Shaping a nanobody against a DUF6388 family protein from Robbsia

Target sequence: MSPEQLAEATRRFLEKNPKIANRIDMAAISDARQHDVSEDETRRFHIERAIGQQARMFNLDPYRYLLRLGVDDPAERERLSDAYDREAAQELGMTLEEYRKPTAAH

Starting nanobody: QVQLQESGGGLVQAGGSLRLSCAASEHTYWLPIVGWFRQAPGKEREFVAAINIVRDKTYYADSVKGRFTISRDNAKRTQYLQMSSLKPEDTAVYYCAALFFFLGENSPELEFYWGQGTQVTVSS

Computed backbone of the complex, before any changes:
Amino acid sequence: MSPEQLAEATRRFLEKNPKIANRIDMAAISDARQHDVSEDETRRFHIERAIGQQARMFNLDPYRYLLRLGVDDPAERERLSDAYDREAAQELGMTLEEYRKPTAAH
Amino acid sequence: QVQLQESGGGLVQAGGSLRLSCAASEHTYWLPIVGWFRQAPGKEREFVAAINIVRDKTYYADSVKGRFTISRDNAKRTQYLQMSSLKPEDTAVYYCAALFFFLGENSPELEFYWGQGTQVTVSS
């Protein structure tokens, strides 16, 4: 997913969830002072946490949730989702086919 | 940020069983895959078992299929590796692993977080 797509997905997430966005703003200010870190870094952390919580509510991993928000073209969403699965399979040392097989008896 | 703590390793006779546990220090909404790797002396670290906590799907290396079972208690943020019919070849340091999905500077990226490891020794 491109930087532009990610920025749009994040913007849409905050726009659709104004109470969450307000809590993120308030928490970013408070945590930056308490932990002596930048407001921007703390804000990113809270945004990422909130996206993860929402994705879990829809039974999606955060990447698929962001794809739904930031990529309007269904074919492009599928292509990016497929590329993500290939990377995950590579990190586990297996083929994409093995990664995608349904769970079955051993 | 996220810390992984293993427990349950030890010495066991061939044919025996052990249960490894790994707990995460906080909720891991961005960690879609958690699991176990192992490293024997003089060998490269190898995949053992994993679970995709979003899809509820399990994965096993061929060498452990039918003998090891991975499970997850999401409320406790804990994954378990039940090891049965242990062989001397299973002797290794077992690492809890989590495949962390994070927002990189330009795009989301995958990265492993590792526990400190727990020794499993299977005697003849």

The site is largely helical. The starting binder's CDR1 meets target E48, I51 and G52, CDR2 lies along target L60, M94 and Y99, and CDR3 reaches target L6, Y63, Y84 and E91. Numbering is sequential along each chain, with no antibody scheme applied.

All structures and changes in binding here are computed, not measured. Each trial modifies the reference, meaning the best design so far, and substitutions always refer to the binder.

1. Introduced into the starting design, R55V and Y59V produce a predicted loss in binding. In CDR2, R55 sits near the like-charged target R64, while Y59 rests against target M94 and Y99 and hydrogen-bonds to the latter's backbone. The variant has no reliable pose. Losing the ring may outweigh any relief of repulsion, but the two effects cannot be separated.

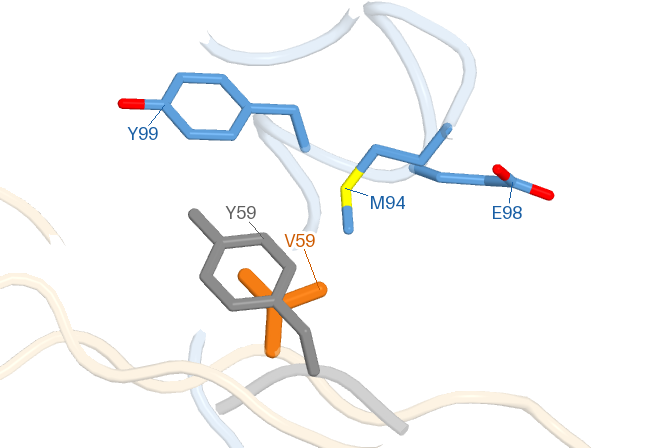
Y59V beside target M94, E98 and Y99, with the old side chain gray, the new one orange and target residues blue. Throughout, dashed lines are the polar contacts of just the one model drawn; a bond that most other predictions lack is treated as absent in the text.

2. The F112L change is predicted to be about neutral for binding. In CDR3, phenylalanine leans on target E91, whereas leucine only grazes it, suggesting that this contact contributes little. The reference stands.

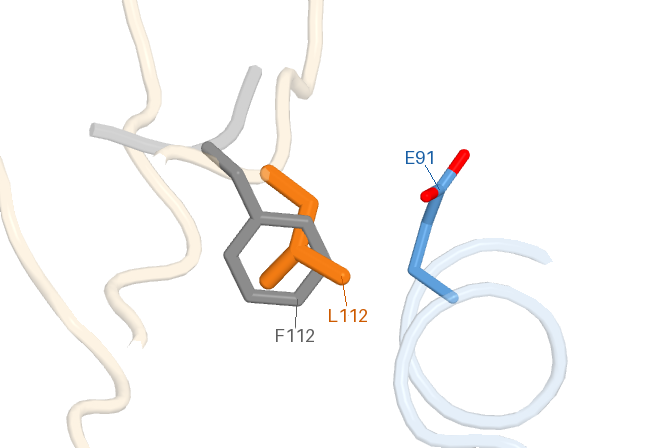
F112L beside target E91.

3. Adding A50L and N106V should make binding weaker. A50 in CDR2 just brushes target L92, and N106 in CDR3 lies against target P3. With no dependable pose for the variant, crowding at 50 is only a guess, and either substitution could be responsible.

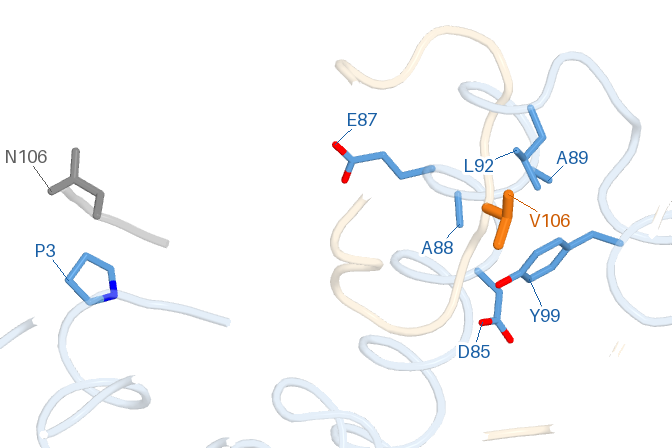
N106V laid onto the earlier pose, with target residues including P3, E87 and L92.

4. Y29G with Y59W yields a binder expected to grip the target more firmly than the reference. In CDR1, Y29 lies over target G52 and Q53; glycine instead makes a backbone hydrogen bond to target E48. Binder T28 gains target F45, though binder L103 loses target L6. W59 keeps tyrosine's contacts with target M94 and Y99, hydrogen bond included. Both substitutions enter the reference.

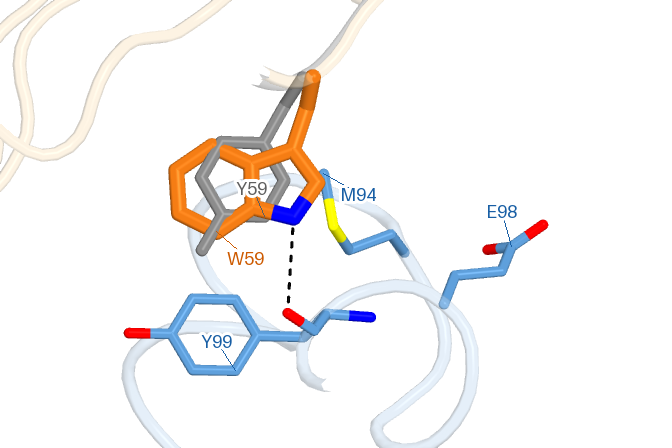
Y59W beside target M94, E98 and Y99.

5. Introduced together, W30H and A50S produce a large predicted loss in binding. W30 in CDR1 spans target E48, I51, G52 and P62, and A50 is at the edge of target L92. Both replacements are more polar, which may suit these surroundings poorly, but the variant cannot be placed reliably and neither is isolated here.

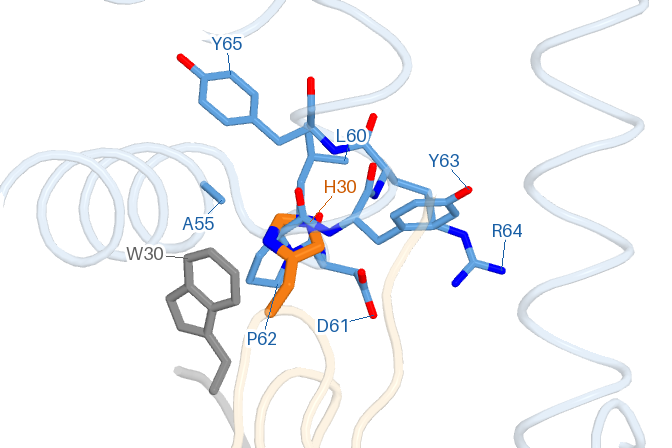
W30H laid onto the earlier pose, with target residues including L60, P62 and Y63.

6. The G29D change hurts predicted binding. Aspartate forms a salt bridge with target R56, and binder L103 regains target L6. However, the backbone bond from position 29 to target E48 disappears, as does binder T28's contact with target F45. The new charge pair apparently cannot repay the close approach that glycine allows.

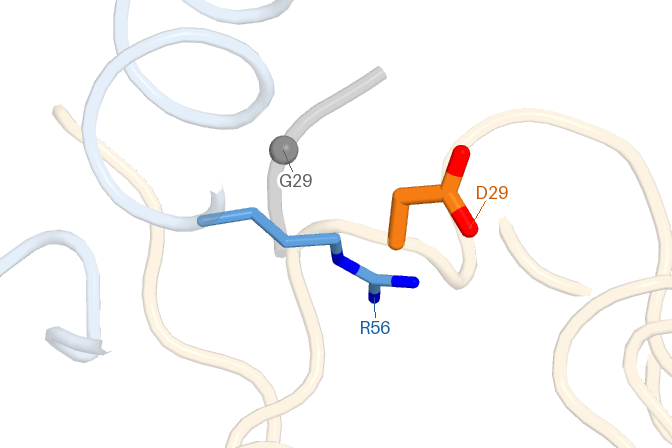
G29D beside target R56, with the old binder laid onto the new pose.

7. Adding L103N should make binding weaker. This CDR3 leucine rests against target E48 and bonds to it through the backbone, while the asparagine variant has no trustworthy pose. Target L6, I51 and L66 are nearby, so a polar amide is probably a poor match for the neighborhood.

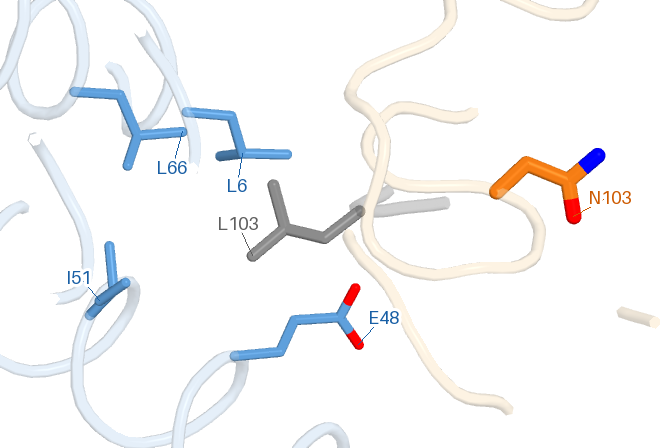
L103N laid onto the earlier pose, with target L6, E48, I51 and L66.

8. G29D with V54W yields a binder modelled to grip less firmly than the reference. D29 gives up the bond to target E48 and only skims the surface. In CDR2, W54 trades valine's contact with target L60 for target R56, D61 and P62. Since G29D is unfavorable alone, this says little about the tryptophan.

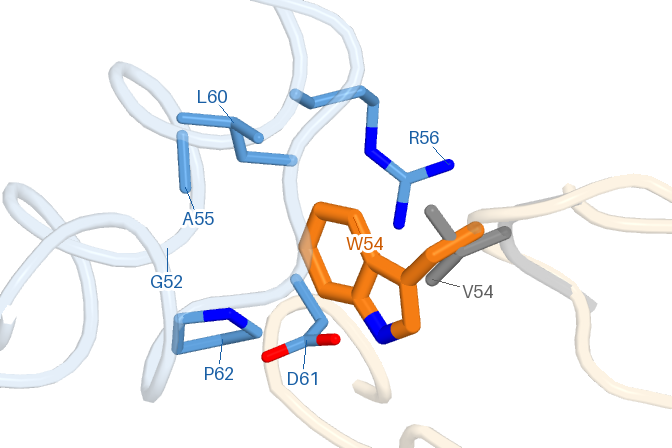
V54W among target residues including R56, L60, D61 and P62.

9. Introduced into the reference, N52R produces a predicted gain in binding. Neither asparagine nor arginine keeps a steady contact with the target from this CDR2 position, so the contacts do not explain the gain. R52 is carried forward.

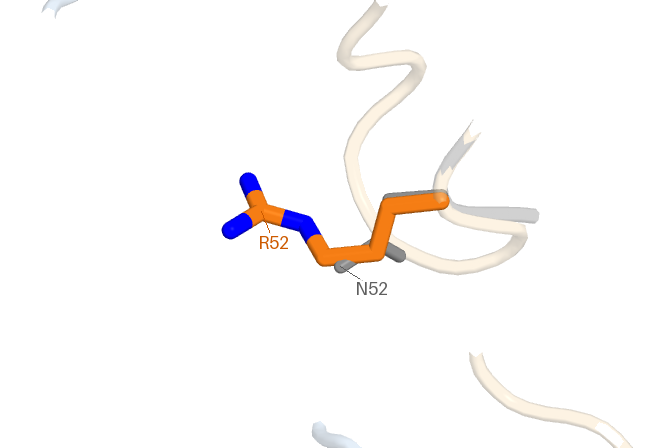
N52R, with no target residue close enough to be drawn.

10. The I33S change hurts predicted binding badly. I33 in CDR1 nestles against target L92 and Y99, and with serine no convincing pose emerges. The likely reason is that a small hydroxyl side chain cannot cover this hydrophobic patch as a branched hydrocarbon does.

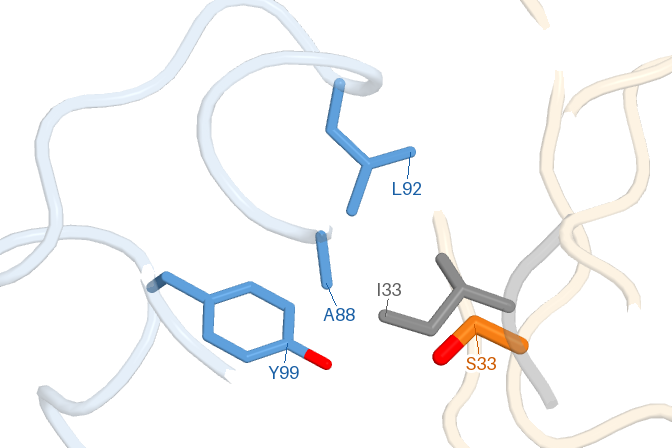
I33S beside target A88, L92 and Y99.

11. Adding A50S should make binding much weaker. Alanine only brushes target L92, yet the serine variant has no reliable placement. Taken with the leucine in trial 3, this suggests a spot that needs to be both small and nonpolar. A50S could also account for trial 5, leaving the effect of W30H unresolved.

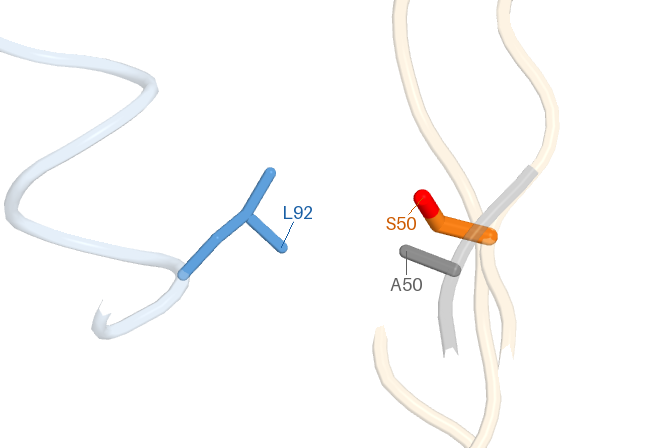
A50S beside target L92.

12. G29Y yields a binder expected to grip less firmly than the reference. The restored tyrosine covers target G52, Q53 and R56, and binder W30 gains a hydrogen bond to the backbone of target E48. But binder positions 29 and 103 lose their backbone bonds to that glutamate, and binder F101 loses target L66. As with aspartate, a side chain here seems to shift how the loops sit.

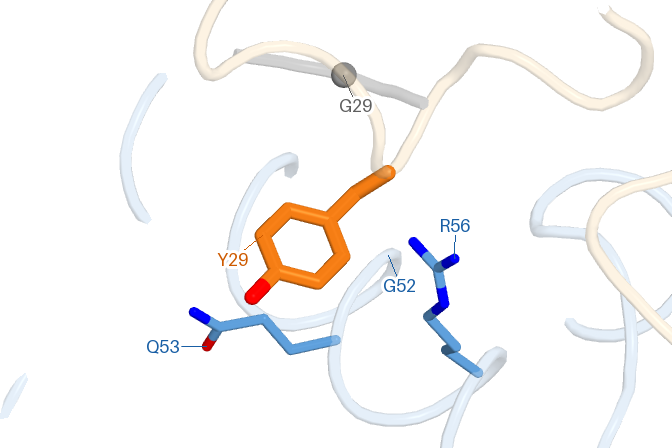
G29Y beside target G52, Q53 and R56, with the old binder laid onto the new pose.

13. Introduced into the reference, F101L produces a predicted gain in binding. In CDR3, phenylalanine contacts target P62, Y63 and L66, whereas leucine meets target Y63 and Y84. Binder W30 now reaches target I51 and L66 and bonds to the backbone of target E48, so the smaller residue plausibly makes room for the tryptophan. L101 stays.

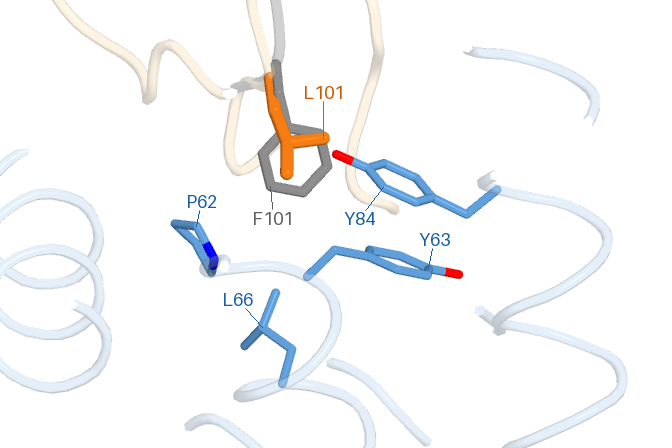
F101L among target P62, Y63, L66 and Y84.

14. The W59Y change hurts predicted binding. Tyrosine keeps the contacts with target M94 and Y99 and adds target P102. However, binder R55 and K57 lose hydrogen bonds to the backbones of target N59 and Y99, respectively, binder W30 loses target L66, and binder R52 approaches the like-charged target R64. The larger indole may hold CDR2 in a better position.

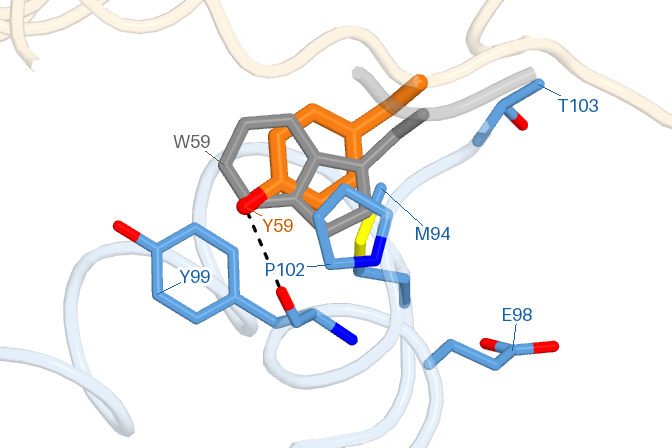
W59Y beside target residues including M94, Y99 and P102.

15. Adding S107F and P108R should make binding weaker. In CDR3, both serine and phenylalanine at 107 merely graze target M1 and L6. P108 sits against target M1, L6 and Y63, whereas arginine finds no lasting partner, and binder L101 loses target Y84. The vacated hydrophobic contact is a plausible cause, though the substitutions are not separated.

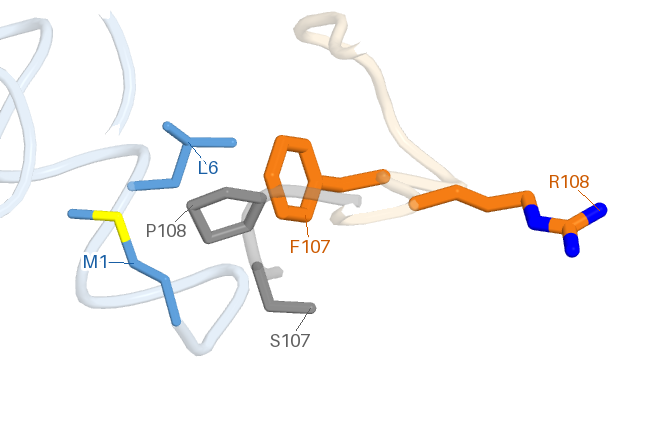
P108R and S107F near target M1 and L6, with the old binder laid onto the new pose.

16. P108L yields a binder predicted to grip more firmly than the reference. Leucine keeps proline's contacts with target L6 and Y63 and exchanges target M1 for L66. Reaching further into this nonpolar cluster seems to outweigh the loss of binder L103's backbone bond to target E48. L108 is retained.

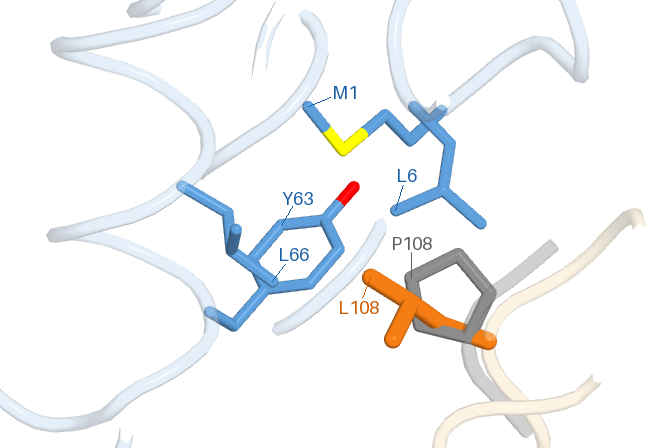
P108L among target M1, L6, Y63 and L66.

17. Introduced together, E111K and F112L produce a predicted gain in binding. CDR3 position 111 has no steady target contact before or after, and L112 rests on target E91 as phenylalanine does, so the contacts offer no explanation. Lysine might suit the nearby acidic surface, and F112L alone is about neutral in trial 2, but that is a different background. Both are kept.

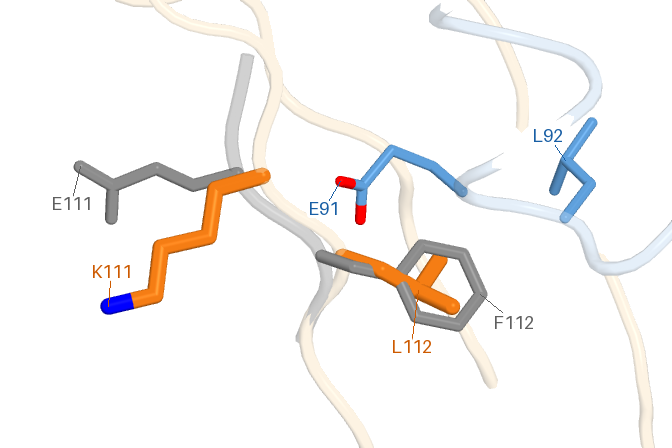
F112L and E111K near target E91 and L92.

The best design overall carries Y29G, N52R, Y59W, F101L, P108L, E111K and F112L. It is predicted to bind far better than the start, with a confidently modelled interface.

Final nanobody: QVQLQESGGGLVQAGGSLRLSCAASEHTGWLPIVGWFRQAPGKEREFVAAIRIVRDKTWYADSVKGRFTISRDNAKRTQYLQMSSLKPEDTAVYYCAALFLFLGENSLELKLYWGQGTQVTVSS

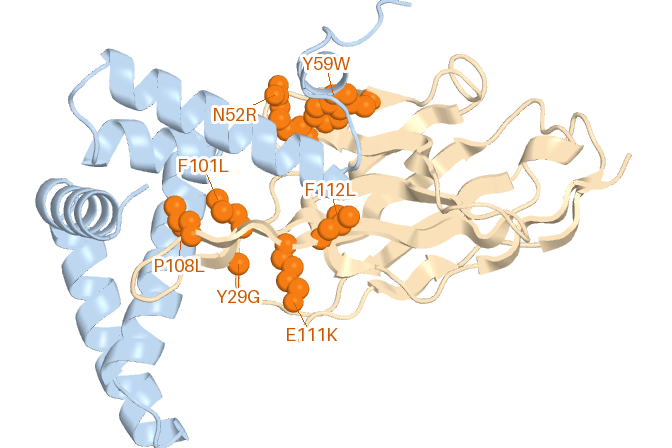
The final complex, with the target pale blue, the binder pale orange and side chains that differ from the start as orange spheres.

For this target, the predictions favor well-fitted nonpolar side chains over two patches. Around target L92, M94 and Y99, they favor a branched hydrophobe at binder position 33, alanine at 50 and tryptophan at 59. Around target L6, Y63, L66 and Y84, they favor leucines at binder positions 101, 103 and 108. Binder W30 makes broad contact alongside, though it is never tested alone, and glycine is preferred at 29, where its backbone bonds to target E48. Arginine at 52 and the K111/L112 pair are also favored, for reasons the contacts leave open.

The predictions argue against polar replacements at binder positions 33, 50 and 103, tyrosine or aspartate at 29, and probably arginine at 108. Judge a new salt bridge or a bigger ring by what it does to neighboring contacts as well as by what it adds.